User: Which surface of the bacterial ribonuclease VapC does this nanobody cover?

Target sequence: MNLLDSSGWIEYFANGPNAGHFASVATATATLLVPTIVLHEVYRWAEREGGESAANRIMLAMQEGAVVVLDADLAIAAARLARRHKLPTADSIIYATAQSRGATVWTQDDDFEDLPGVRYFAKSPPGRPKM

Starting nanobody: DVQLVESGGGLVQAGGSLRLSCAASGFTFSKFEMYWGRQAPGKGREWVSGINPFLLKTYYADSVKGRFTISRDNAKNTLYLQMNNLKPEDTALYYCARRNHEVPGSFYWGQGTQVTVSS

Predicted starting complex, target first:
Amino acid sequence: MNLLDSSGWIEYFANGPNAGHFASVATATATLLVPTIVLHEVYRWAEREGGESAANRIMLAMQEGAVVVLDADLAIAAARLARRHKLPTADSIIYATAQSRGATVWTQDDDFEDLPGVRYFAKSPPGRPKM
Amino acid sequence: DVQLVESGGGLVQAGGSLRLSCAASGFTFSKFEMYWGRQAPGKGREWVSGINPFLLKTYYADSVKGRFTISRDNAKNTLYLQMNNLKPEDTALYYCARRNHEVPGSFYWGQGTQVTVSS
């Protein structure tokens, strides 16, 4: 099971330098978890970057994975992880969701870099593909 | 079974226009950034244009900006390149391409379609 955080989804949809690493997860929808907080964050970015039509297209693509709602058990687990690992609220919800399902978090966000169960890719400057 | 088949090339006078097409199969076309590249005789391949599948943002090499327009029709699994105000320097074999996410830095390429611009 795999989970992209918002930074991984954004890199994938924008076709950034690391998009190839995230595409393997984003397209394997049978093993893909999508927390609702990630839908929220990616929608705001997509609407800002490409308008409502682009945002709706991106939401349809993301929801091909298994959407995971923030229930009471997850919210409490996230609060404990936020304190233990000094995570921002959204990151703690993402990490709690991954831990609840034995999923690997794929991310460019260095808040996750040193945590177990994380595949971290440092941001790179954007560039044109070589031919 | 990724397949990319280009068409629409030909001989055209300088200042003229052509529209290239690329028929795609063997993958979910609507989920992939697509590119046009070209190779002039005796030269290496260069990229020409690209189009993001989700944001629909377009990208162009400086040499073709304002003259070429990339577009896609996801319902027809087809990529297009509208080429206006063609110059002899645009003479090349034109390829459509898709990034190969399994092998970093590599692409799937079509066979190409020849564009020849006469003076």

Advisor: It covers a mostly helical surface that mixes aromatic, aliphatic and charged side chains, along with a loop asparagine and the target's C-terminal tail. All structures and binding changes here are computational predictions, not experimental observations. Residues are numbered sequentially along each chain, without an antibody numbering scheme. Each design is compared with the reference, meaning the best design so far, which at first is the starting nanobody.

User: What does F to L at position 54, in the binder's CDR2, do?

Advisor: Predicted affinity falls sharply. The binder's F54 rests against target Y12, F13 and I58, and its backbone hydrogen-bonds to target R57. With leucine there is no reliable pose to inspect, but a smaller, nonaromatic side chain plausibly covers too little of this patch.

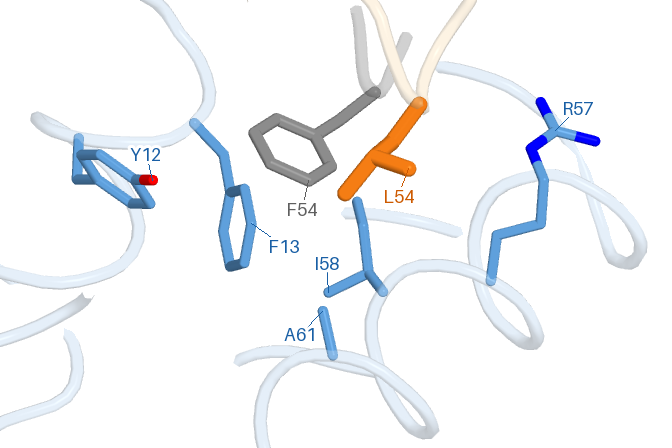
F to L at position 54, with the old side chain gray, the new one orange, and target Y12, F13, R57, I58 and A61 blue. Only one of the repeated predictions is pictured each time, with dashes for its possible hydrogen bonds; the discussion ignores those that don't recur across predictions.

User: And F to G at position 54?

Advisor: This replacement is expected to hurt badly, and the binder's placement becomes uncertain. Glycine removes the whole ring that meets target Y12, F13 and I58, and it may also loosen the loop.

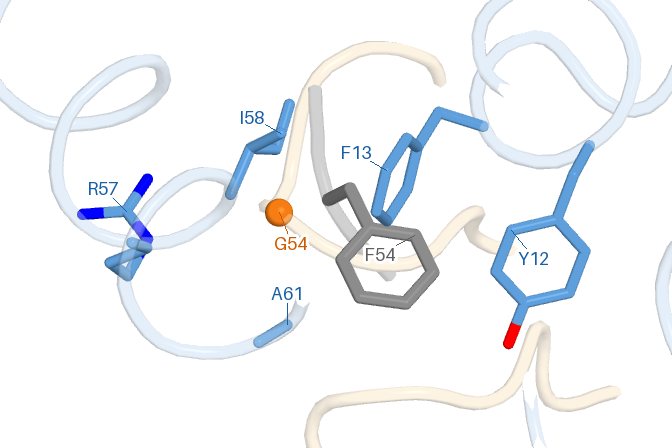
F to G at position 54, beside target Y12, F13, R57, I58 and A61.

User: What about F to W at position 54?

Advisor: Predicted affinity rises, and this design becomes the reference. W54 keeps the contacts with target F13 and I58 and the backbone bond to R57, while trading Y12 for A61. Binder W47 loses touch with target R128. The larger ring probably gains by reaching farther across the hydrophobic patch.

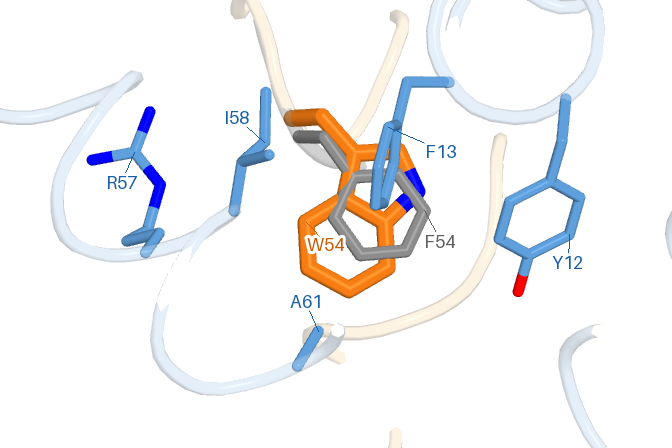
F to W at position 54, among target Y12, F13, R57, I58 and A61.

User: In CDR3, how does F to D at position 107 fare?

Advisor: Predicted affinity is about the same, so the reference stays. F107 only grazes target K130, and aspartate finds no lasting partner. Elsewhere, binder Y95 meets target M131 and binder R99 bonds to the target's K130 backbone, while binder E33 and Y35 lose contacts with target N15, and Y35 with P129 too. These shifts may cancel out.

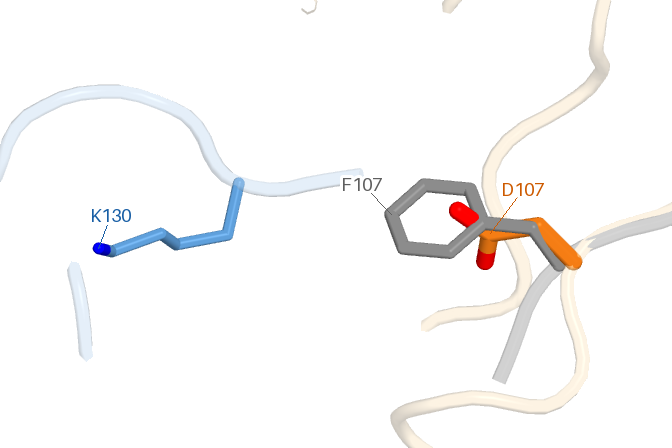
F to D at position 107, near target K130.

User: What follows from W to P at position 54?

Advisor: Predicted affinity decreases steeply, and no dependable pose emerges. Proline cannot span target F13, I58 and A61 as tryptophan does, and its constrained backbone might disturb the hydrogen bond to target R57.

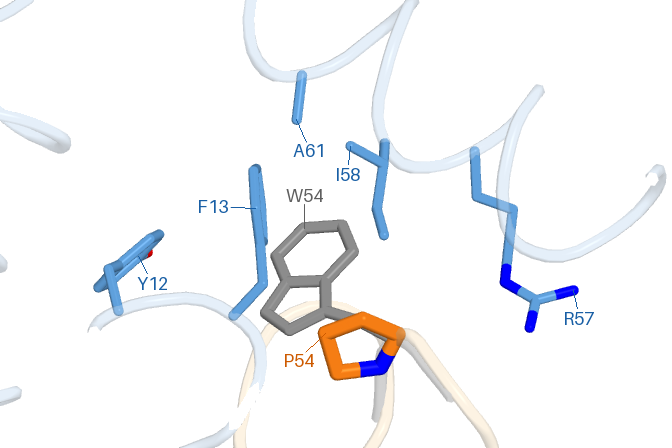
W to P at position 54, laid onto the earlier design's pose, with target Y12, F13, R57, I58 and A61.

User: How about F to W at position 107?

Advisor: The design is superior by the score and becomes the reference, carrying both W54 and W107. Where phenylalanine just brushes target K130, tryptophan lies along P129, K130 and M131 and hydrogen-bonds to the K130 backbone. Indole offers a broad face and an NH donor, which likely suits a tail with accessible backbone.

The surroundings adjust too. Binder Y35 gains target M131 as binder W109 loses it, binder W47 regains target R128, and binder H101 leaves target A23.

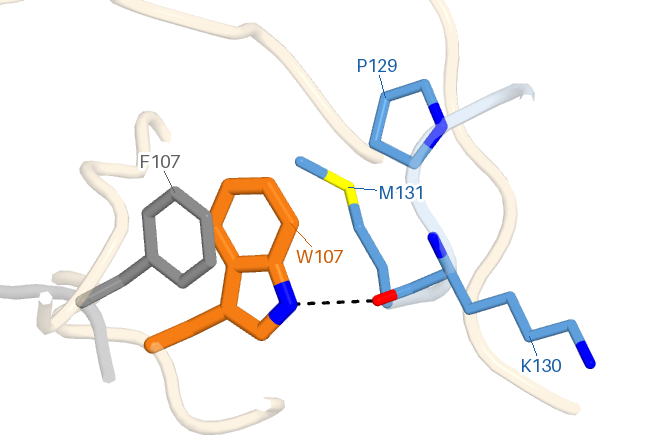
F to W at position 107, alongside target P129, K130 and M131.

User: What happens with L to K at position 56?

Advisor: Predicted affinity holds roughly steady, and L56 is retained. Both side chains lean on target R57, although lysine brings a positive charge close to that arginine. Its long hydrocarbon stem may preserve the packing while water softens the repulsion.

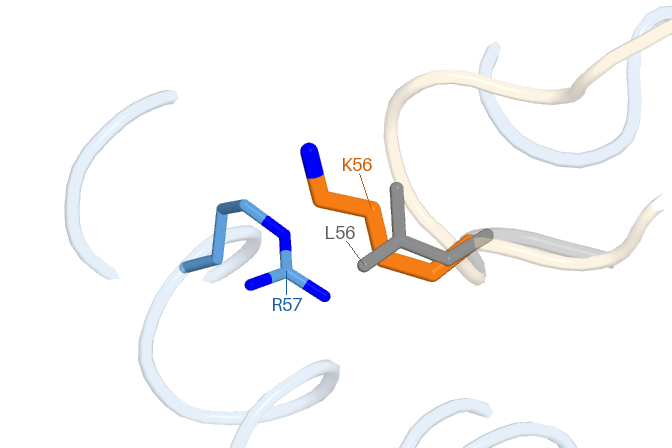
L to K at position 56, next to target R57.

User: And its neighbor, L to E at position 55?

Advisor: Here predicted affinity falls a long way. In the reference, L55 sits against target W45 and E49. The glutamate design cannot be placed with confidence, but it would put a negative charge beside the target's E49 and give up a nonpolar partner for W45, either of which could be costly.

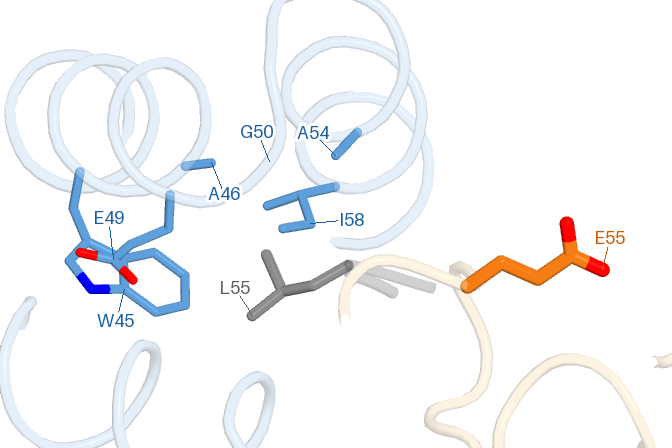
L to E at position 55, laid onto the earlier design's pose, with target residues including W45 and E49.

User: What does N to H at position 52 do?

Advisor: It is expected to hurt greatly. The binder's N52 hydrogen-bonds to the backbone of target F13, and with histidine the complex has no trustworthy arrangement. A backbone partner demands precise distance and direction, which the bulkier ring may be unable to supply.

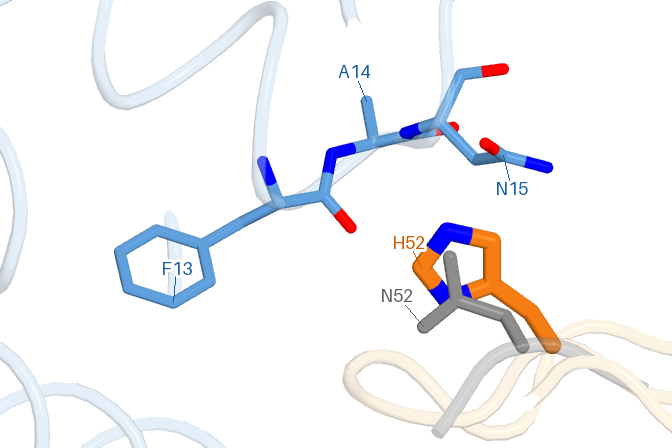
N to H at position 52, by target F13, A14 and N15.

User: With W107 present, what comes of W to F at position 54?

Advisor: Predicted affinity decreases, so W54 stays. In this reference, tryptophan touches target Y12, F13, I58 and A61. Phenylalanine keeps all but A61, as well as the backbone bond to target R57. Binder W47 also loses target R128, and binder L55 loses target E49. The result again suggests that tryptophan's extra reach matters.

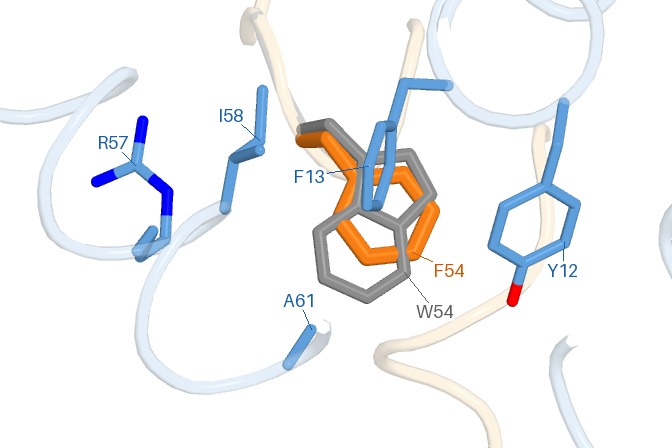
W to F at position 54, with target Y12, F13, R57, I58 and A61.

User: How does L to E at position 56 compare?

Advisor: It is about level by the score and is not carried forward. Glutamate still lies against target R57 and adds a salt bridge to it. Binder K57 gains a bond to the target's E49 backbone and binder H101 reaches target A23, but binder W54 loses target Y12. Since neither charge at position 56 makes much difference, the salt bridge may only repay the cost of shedding water.

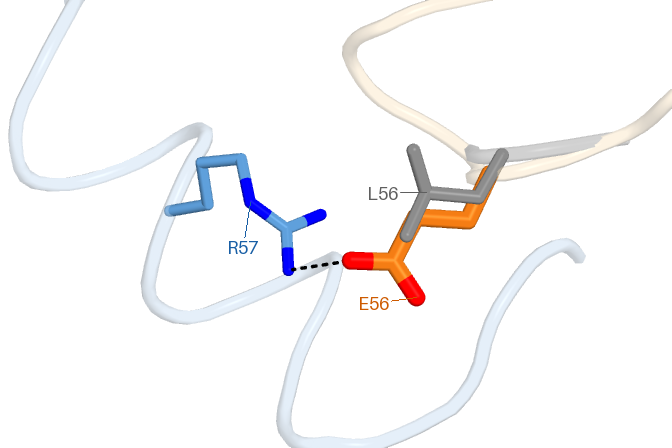
L to E at position 56, beside target R57.

User: What about Y to Q at position 59?

Advisor: Predicted affinity is essentially unchanged, and the reference keeps Y59. Tyrosine only skims target R128, and glutamine makes no persistent contact. Binder D62 forms a salt bridge with that arginine, and binder H101 and W109 pick up target A23 and M131 respectively, with no net benefit. Position 59 appears peripheral.

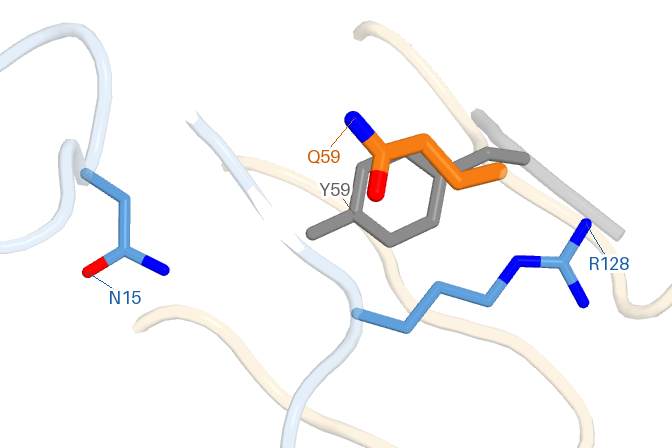
Y to Q at position 59, with target N15 and R128.

User: And N to M at position 52?

Advisor: This design is far inferior by the score. Methionine touches target N15, but the hydrogen bond to the target's F13 backbone is gone. Binder E33 also loses its bond to N15, and binder W47 and W54 lose target P129 and Y12 respectively. As with histidine, a larger side chain seems a poor substitute for a compact, well-aimed amide.

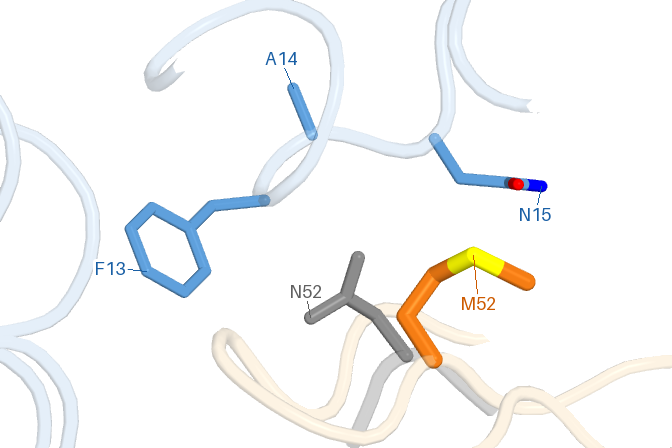
N to M at position 52, near target F13, A14 and N15.

User: What is the effect of W to Y at position 54?

Advisor: Predicted affinity falls. Like phenylalanine, tyrosine keeps target Y12, F13 and I58 and the backbone bond to R57, but misses A61. Binder L55 loses target E49, while binder W109 gains target M131. A hydroxyl apparently cannot stand in for tryptophan's second ring.

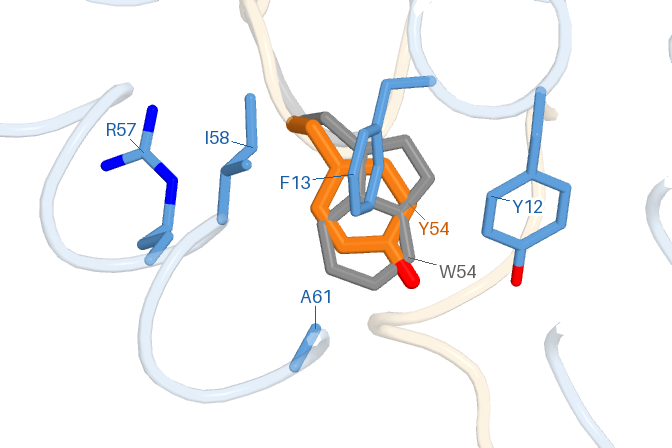
W to Y at position 54, among target Y12, F13, R57, I58 and A61.

User: In CDR1, how does Y to M at position 35 fare?

Advisor: The replacement is expected to hurt, so Y35 remains. Tyrosine hydrogen-bonds to target N15 and rests on P129 and M131, whereas methionine keeps only M131. Binder W107 also loses its bond to target K130 and its contact with M131. New contacts from binder R99, H101 and W109 do not compensate. Tyrosine may both link two parts of the target and help position W107.

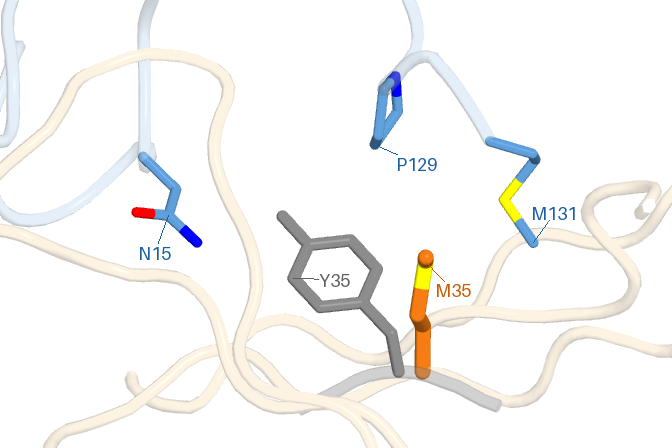
Y to M at position 35, with target N15, P129 and M131.

User: What about W to Q at position 54?

Advisor: There is a large decrease in predicted affinity, and the pose is too uncertain to read. A flexible, polar glutamine presumably cannot replace the broad nonpolar face that tryptophan presents to target Y12, F13, I58 and A61.

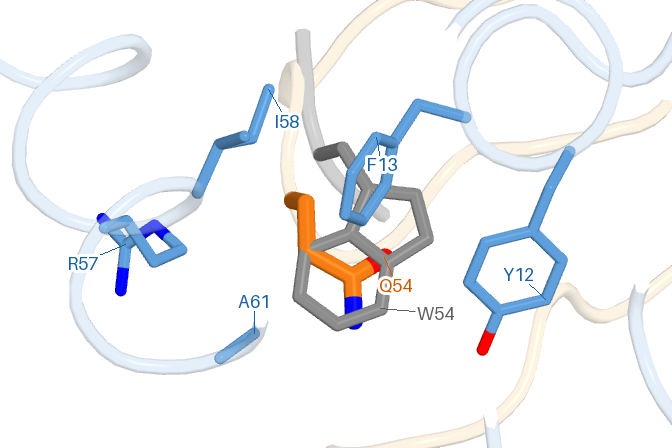
W to Q at position 54, beside target Y12, F13, R57, I58 and A61.

User: What does R to E at position 99, in CDR3, do?

Advisor: Predicted affinity increases, and E99 joins W54 and W107 in the reference. Arginine makes only glancing contact with target N15 and P129, while glutamate hydrogen-bonds to N15. The shorter side chain probably places an acceptor where the target's amide can donate to it. Although the charge is reversed, no new salt bridge appears.

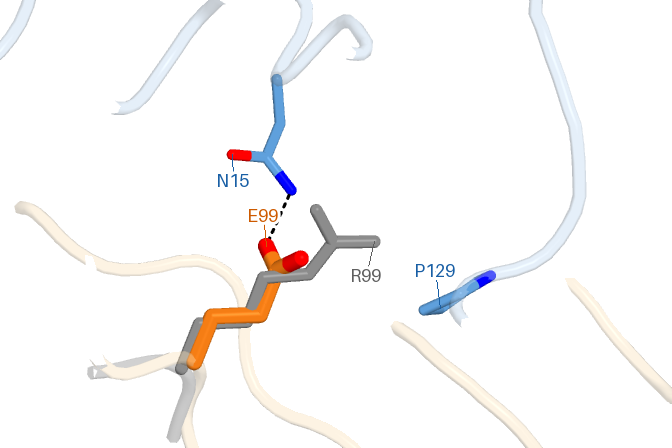
R to E at position 99, near target N15 and P129.

User: And L to K at position 55?

Advisor: Predicted affinity falls heavily, with no convincing pose, so L55 keeps its place against target W45 and E49. Lysine might seem a natural partner for that glutamate, yet both charges fare badly here. The likelier shared cause is the loss of leucine's nonpolar fit against the target's W45.

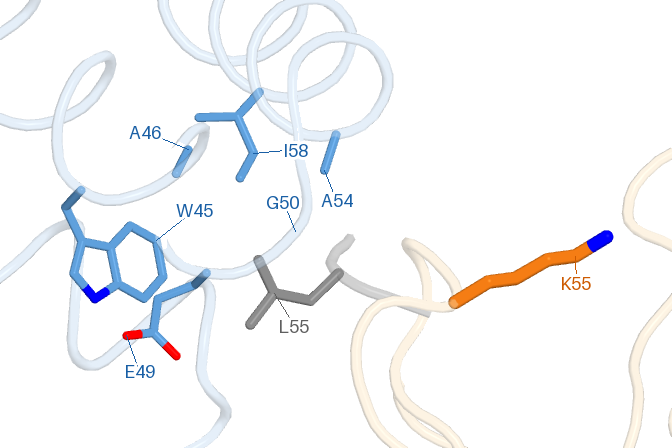
L to K at position 55, laid onto the earlier design's pose, with target residues including W45 and E49.

User: Which design is best overall?

Advisor: It combines F to W at position 54, F to W at position 107 and R to E at position 99. Its predicted affinity is far above that of the start, and its interface is modelled with confidence.

Final nanobody: DVQLVESGGGLVQAGGSLRLSCAASGFTFSKFEMYWGRQAPGKGREWVSGINPWLLKTYYADSVKGRFTISRDNAKNTLYLQMNNLKPEDTALYYCARENHEVPGSWYWGQGTQVTVSS

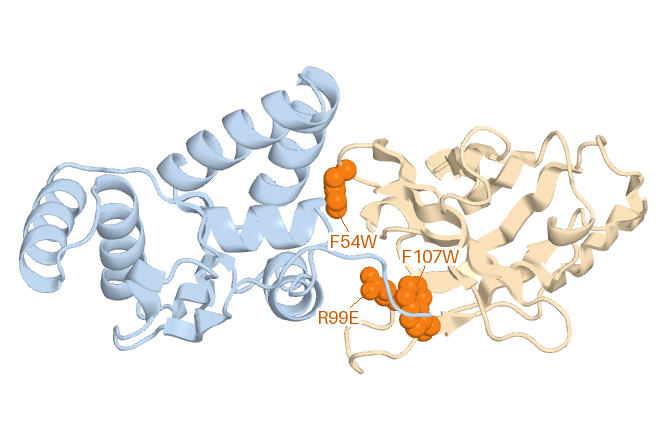
The whole final complex, with the target pale blue, the binder pale orange and side chains that differ from the start as orange spheres.

User: What does this target want from a binder?

Advisor: The predictions favor tryptophan at binder position 54, spanning target Y12, F13, I58 and A61, and at 107, lying along the tail from P129 to M131. They favor nonpolar leucine at 55 against target W45, and well-placed hydrogen bonds: asparagine at 52 to the target's F13 backbone, and tyrosine at 35 and glutamate at 99 to target N15. Binder K31 and K57 form salt bridges with target E64 and E49 respectively, though no replacement tests their worth.

They disfavor smaller rings at 54 and, more strongly, the nonaromatic residues tried there. Either charge at 55, bulkier residues at 52 and methionine at 35 are also expected to hurt. Positions 56 and 59 tolerate the replacements tried, and an added salt bridge does not by itself ensure higher predicted affinity.